Designing a minibinder against a GAD-like domain protein

The binder covers a patch of a GAD-like domain protein where a helical stretch, bearing both leucines and acidic side chains, lies beside strands and loops. The binder has 90 residues and meets this surface with its third and fourth helices.

Target sequence: MVEIADFVPHAPVPREIVDEYRGRVPDELIEVWETYGYGTFGEGFLRIIDPNLYEAEVGDCIGKTQGDGIAIPVMTTGLGDLITWEPSVGVIGILYREMRTVGLGSMDAFLTLTYLDGAEHLSDTLNWDIFPEAVAAHGELPYDQSFIFVPLLSMGGEAKVENLHKRDTIASIQVAVDLQGIIGH

Starting binder sequence: MDLAEKFKELLKKVLKDFDGFDEKNYDRVVELFKKAYKDNPKADVDDFNDEAAEEYRKVDDKEYKKFLRKVLFTNYSAFKKFFEEYVQNQ

Co-folded model of the target and the binder:
Amino acid sequence: MVEIADFVPHAPVPREIVDEYRGRVPDELIEVWETYGYGTFGEGFLRIIDPNLYEAEVGDCIGKTQGDGIAIPVMTTGLGDLITWEPSVGVIGILYREMRTVGLGSMDAFLTLTYLDGAEHLSDTLNWDIFPEAVAAHGELPYDQSFIFVPLLSMGGEAKVENLHKRDTIASIQVAVDLQGIIGH
Amino acid sequence: MDLAEKFKELLKKVLKDFDGFDEKNYDRVVELFKKAYKDNPKADVDDFNDEAAEEYRKVDDKEYKKFLRKVLFTNYSAFKKFFEEYVQNQ
Repeated sequence: MVEIADFVPHAPVPREIVDEYRGRVPDELIEVWETYGYGTFGEGFLRIIDPNLYEAEVGDCIGKTQGDGIAIPVMTTGLGDLITWEPSVGVIGILYREMRTVGLGSMDAFLTLTYLDGAEHLSDTLNWDIFPEAVAAHGELPYDQSFIFVPLLSMGGEAKVENLHKRDTIASIQVAVDLQGIIGH
Repeated sequence: MDLAEKFKELLKKVLKDFDGFDEKNYDRVVELFKKAYKDNPKADVDDFNDEAAEEYRKVDDKEYKKFLRKVLFTNYSAFKKFFEEYVQNQ
């Protein structure tokens, strides 16, 4: 059974989406959709999002994995990262702010370690540490927004809380790729 | 070579850059592989990861939890290839 300690619901996942993705995403994500829905967890850092919306809007920002991999957008972070499910490689974090990707294991592993280890796991994998400072300085994020460095770190920006600004997550991913190119795998 | 021995070799190769793990923890994870395979001779990597995640939820030994954590969040594709080549192709 998948557990999420601090889920803040945004909207239920439509039956049509659950039916469309059954067999294409891990059963653990289907359980999250059916039990919790779209929403926010991980102390405001992680978001369960609509895979069809994100495929339509930022699918071309994902890049291609090794071989013929398929990547399904499934989560975002409050720092503008995209998290995908790739059947050939597992859960992948795409950190546009750092121009890199990170492997996060199976869906069950990611959800389990996030539930049990929380901040420690997110720091180890998604470079989370500045996020609670940003919340303290700038307030909590709406579901569809992230803290984005302005200027981007790749453009000479500094990784400081005062340089983080609330921005629409989808638009921020698009802008990051427009300015930086697609991250290589 | 026996499948369990092949799996242990993979596990050692995948974790070679993480020093300090006790040899008994490798054997413990091999037992999780055996359990997944015994219950389903066509087991895949997700069946193994489910066993490992369940173990992680109930184990109190800090060193073993740290080891399981490394198993859980790294090396998915290597384990996936192992299951495809050696378990599902028999």

The structures and outcomes here are computed rather than measured, so read every effect on binding as a prediction. Each variant is made from the running best, initially the starting design, and compared with it.

1. What does F73S do in binder helix 4, where the phenylalanine rests against target L113, H121 and T125? The variant ranks worse, and the starting design stays. No reliable bound arrangement emerges, but a small polar serine is probably a poor cover for this partly nonpolar patch.

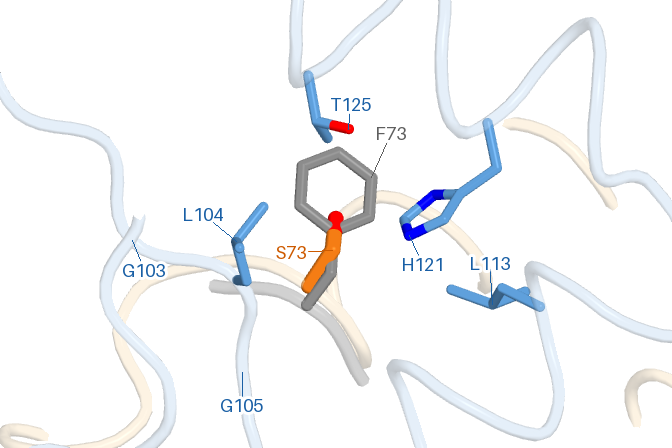
F73S is shown with the old side chain in gray, the new one in orange and target residues, including L113, H121 and T125, in blue. Dashes in these pictures mark polar contacts in a single prediction; the discussion ignores those that don't recur across predictions.

2. How does the binder respond to L72A, which shortens a helix 4 leucine lying against target A109 and L113? The modelled interface deteriorates sharply. The complex cannot be placed with confidence, and the likely reason is that alanine's methyl group cannot fill the hydrophobic space that leucine occupies.

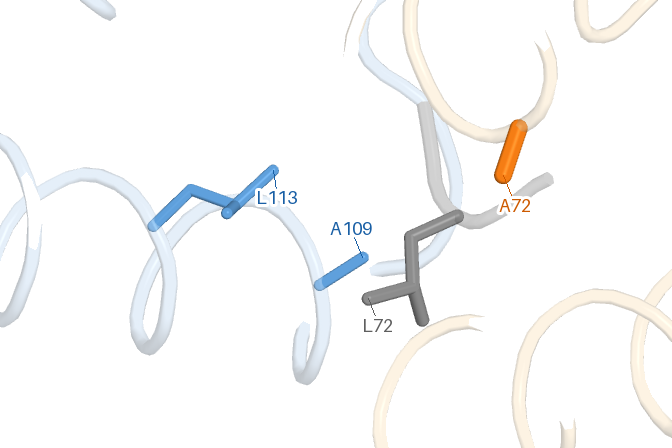
L72A appears beside target A109 and L113.

3. What follows from D50K, in helix 3, where the binder's aspartate sits near the similarly charged E28 and D108 of the target? This variant ranks better and becomes the running best. K50 forms a salt bridge with target E28, although binder R57 loses its bridge to target D108 and its packing against T112. Turning repulsion into attraction plausibly outweighs those losses.

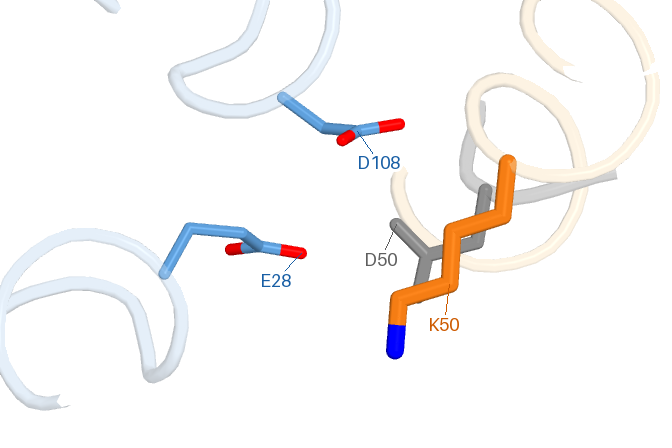
D50K is drawn with target E28 and D108.

4. Binder R69, in helix 4, forms salt bridges with target D117 and D124 and a hydrogen bond with H121, so what does R69E do? It ranks far worse. There is no dependable pose to inspect, but a glutamate here would be expected to repel the aspartates that arginine attracts.

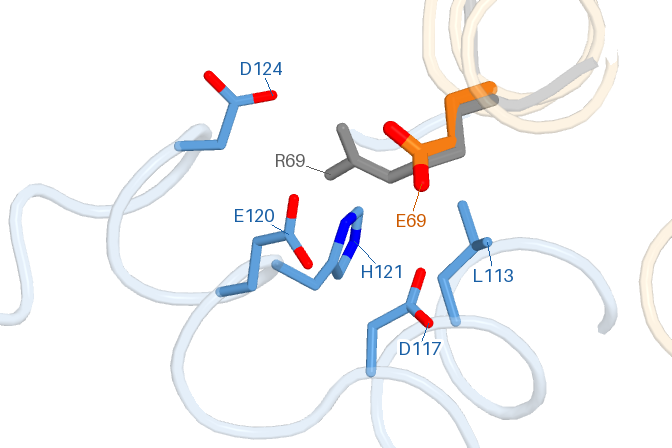
R69E is laid onto the earlier design's pose, near target D117, E120, H121 and D124.

5. What about R69Q, which offers the same target partners, D117, D124 and H121, a neutral polar side chain? The result is again far worse than the running best, with the binder's placement uncertain. Glutamine can make hydrogen bonds but not salt bridges, which suggests that the positive charge itself matters.

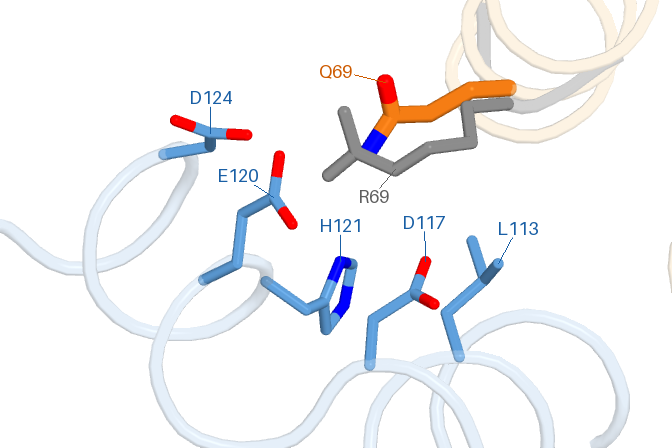
R69Q is shown among target D117, E120, H121 and D124.

6. What happens with F73I, where the binder's phenylalanine contacts target L113, H121 and T125 and makes a backbone hydrogen bond with G105? The modelled interface improves greatly, and F73I joins D50K in the running best. I73 only grazes target G103, L104, G105, L113, H121, D124 and T125, while binder R57 regains its packing against target T112. These light contacts do not explain so large a gain, though a compact hydrophobic group may fit more easily than a ring.

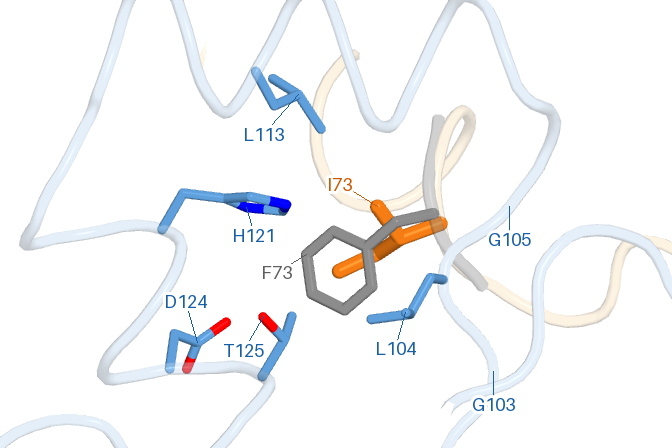
F73I is shown with target G103 to G105, L113, H121, D124 and T125.

7. How does L72Y fare, putting an aromatic ring where the binder's leucine meets target A109 and L113? It ranks far worse and yields no trustworthy complex. With both alanine and tyrosine disfavored, the site seems to need a hydrophobic side chain close to leucine in size and shape.

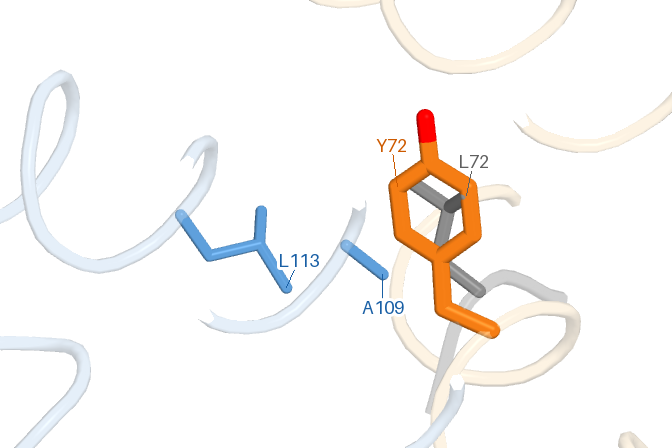
L72Y is drawn next to target A109 and L113.

8. Binder K80, in helix 4, lies against target P87 and S88 and hydrogen bonds to the P87 backbone, so what comes of K80E? The modelled interface deteriorates severely, and the bound position is left in doubt. Glutamate cannot donate a hydrogen bond to a backbone carbonyl as lysine can, and added negative charge may also be unwelcome on an acidic target surface.

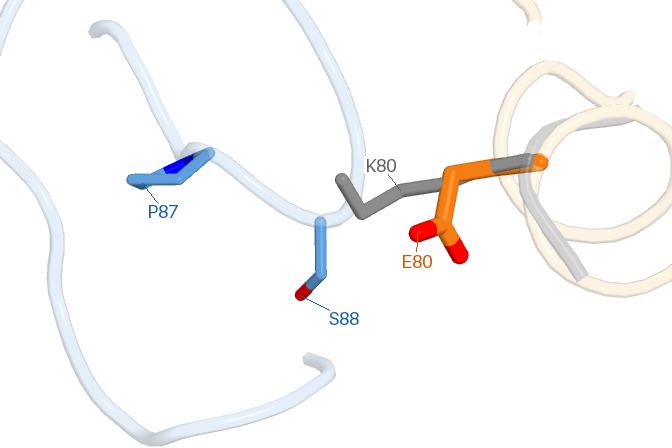
K80E appears with target P87 and S88.

9. What is the effect of D46F, at a helix 3 position where the binder's aspartate only brushes target W85 and S106? The variant ranks far worse. F46 does pack against both residues, and binder R57 recovers its salt bridge to target D108. However, binder Y76 loses contact with target G90, and binder K80 loses both its packing and its hydrogen bond with target P87. The new ring may gain its contacts by disturbing how helix 4 sits.

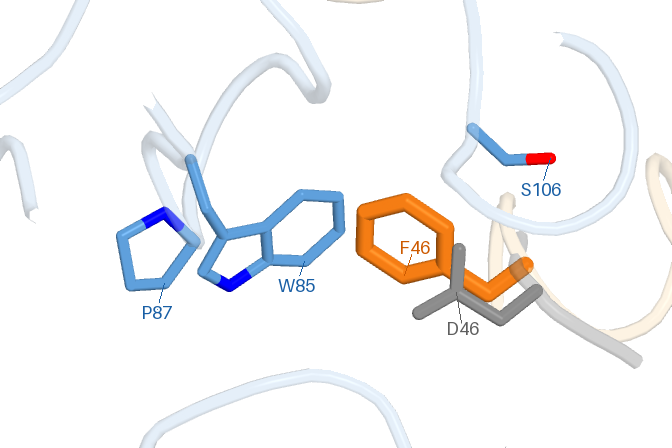
D46F is shown near target W85, P87 and S106.

10. What does Y76V change, given that this helix 4 tyrosine spreads over target V89, G90, G105 and S106? A large deterioration of the modelled interface follows, with no convincing placement of the binder. Glycines leave backbone exposed for a flat ring to lie on, and valine is probably too short to span that surface.

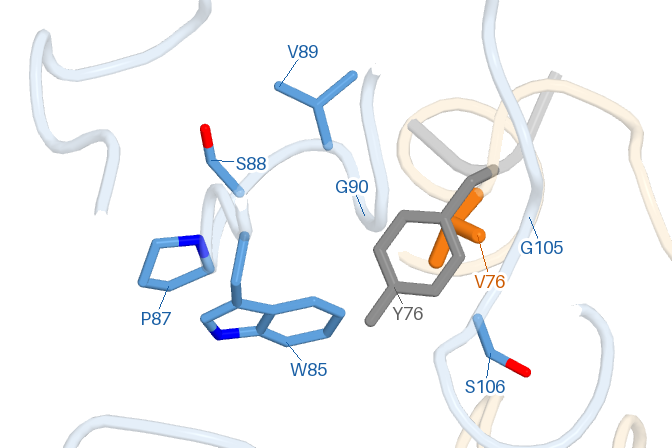
Y76V is drawn with target residues including V89, G90, G105 and S106.

11. In the running best, binder R69 hydrogen bonds to target H121 and meets D124 through packing and a salt bridge, so how does R69S compare? It ranks far worse. S69 touches target L113 but keeps neither polar interaction, and binder A53 and K80 lose their packing against target T112 and P87, respectively. Like the other substitutions here, this points to a need for a long, positively charged side chain.

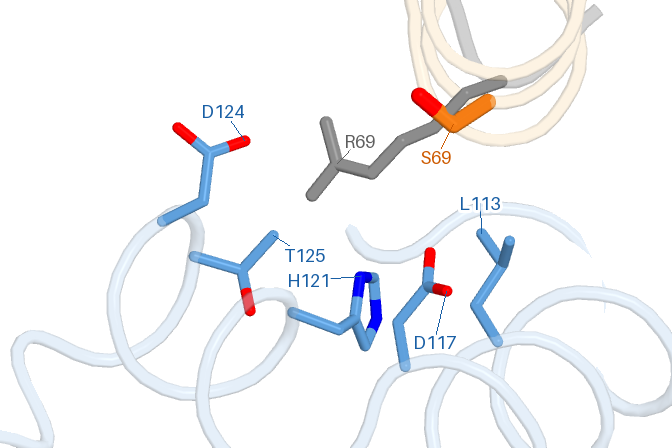
R69S appears with target L113, D117, H121, D124 and T125.

12. What if Y76Q puts a flexible amide where the binder's ring covers target V89, G90, G105 and S106? The modelled interface deteriorates greatly. Q76 still contacts V89 and S106 and makes a backbone hydrogen bond with V89, but it leaves both glycines. Binder I73 gains a backbone hydrogen bond to target G105, while in helix 3, N49 stops packing against target S106, and A53 and R57 against target T112. Taken with valine, this suggests that the breadth of the ring matters.

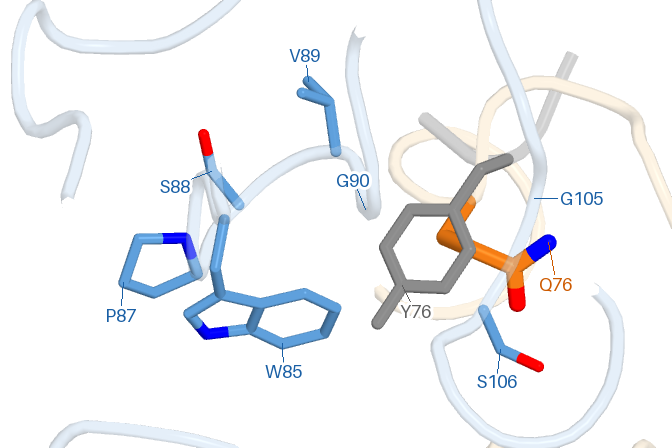
Y76Q is shown with target residues including W85, V89, G90, G105 and S106.

13. How does Y56L turn out, when this helix 3 tyrosine contacts target L113, L116 and D117 and hydrogen bonds to D117? This one ranks far worse. L56 keeps the two leucines but loses D117. Binder K65 and R69 gain salt bridges to target D117 and E120, respectively, yet R69 loses its hydrogen bond to target H121, and binder K80 its packing against target P87 and S88. Tyrosine probably suits this spot because it serves nonpolar and acidic neighbors at once.

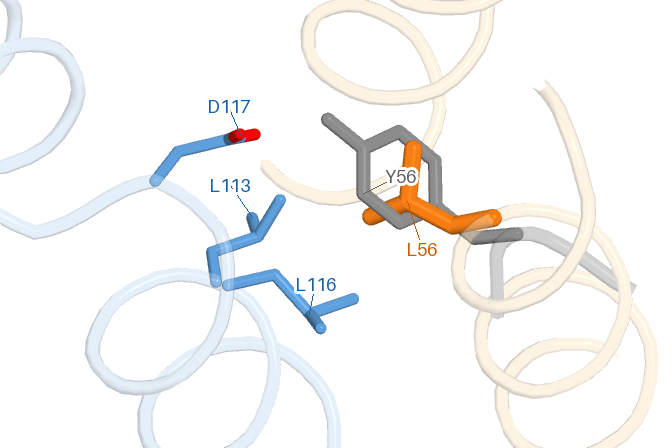
Y56L is drawn beside target L113, L116 and D117.

14. What results from A53L, which enlarges a helix 3 alanine resting on target T112? The modelled interface improves, and the mutation is carried forward in the running best. L53 reaches target D108, A109, T112 and L113, and binder R69 gains a salt bridge to target E120. Binder N49 loses its packing against target S106, and binder R57 its hydrogen bond and packing with target T112. Fuller coverage of the target helix likely makes up for this.

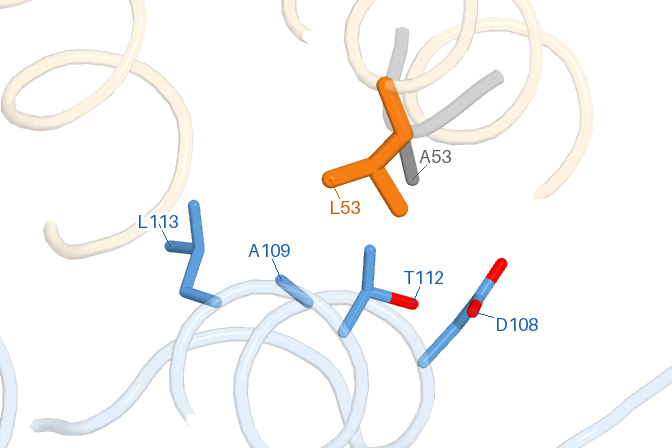
A53L is shown with target D108, A109, T112 and L113.

15. And L53V, which shortens the binder leucine now touching target D108, A109, T112 and L113? The ranking is essentially unchanged, so the running best keeps leucine. V53 holds all those contacts except L113. Binder N49 packs against target S106 again, and binder R57 and R69 form hydrogen bonds with target T112 and H121, respectively, while R69 gives up its bridge to E120. The gains and losses appear to cancel.

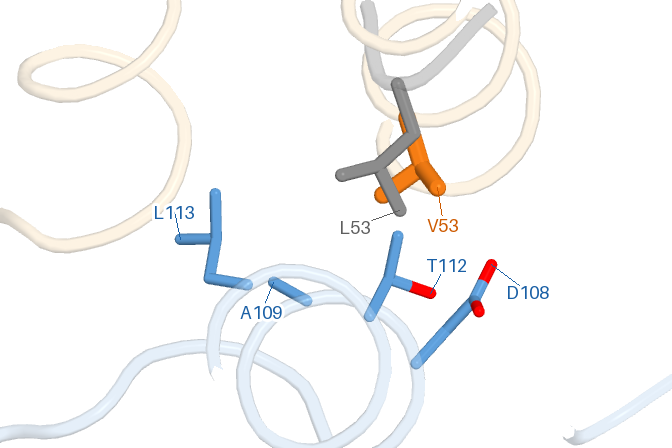
L53V appears beside target D108, A109, T112 and L113.

The best design overall is variant 14, which carries D50K, A53L and F73I. It ranks far better than the start, and its interface is predicted with confidence.

Final binder sequence: MDLAEKFKELLKKVLKDFDGFDEKNYDRVVELFKKAYKDNPKADVDDFNKEALEEYRKVDDKEYKKFLRKVLITNYSAFKKFFEEYVQNQ

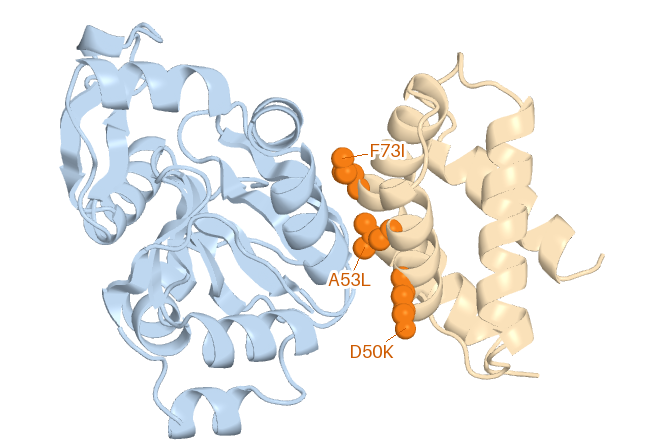
The whole final complex is shown with the target in pale blue, the binder in pale orange and the side chains that differ from the start as orange spheres.

The predictions favor a binder with closely fitted hydrophobic side chains around target A109 and L113. That means leucine at binder position 72, in preference to alanine or tyrosine, and leucine or valine at 53. At 73 they favor isoleucine over phenylalanine or serine, and in the final model it touches target H121 and makes a backbone hydrogen bond with G105. Two binder tyrosines flank this center: Y56 lies against target L113 and L116 while hydrogen bonding to D117, and Y76 covers the strand and loop surface around target V89, G90 and S106.

Around these contacts, the predictions favor positive charge, above all binder R69, which pairs with target D117 and E120 in the final model. Lysine is also preferred to the acidic residue compared at each of binder positions 50 and 80, although neither lysine appears among the final contacts. The changes to avoid, as modelled, are placing acids opposite the target's acids, neutralizing R69, trading either tyrosine for a smaller nonaromatic residue, and adding a bulky ring at binder position 46 or 72.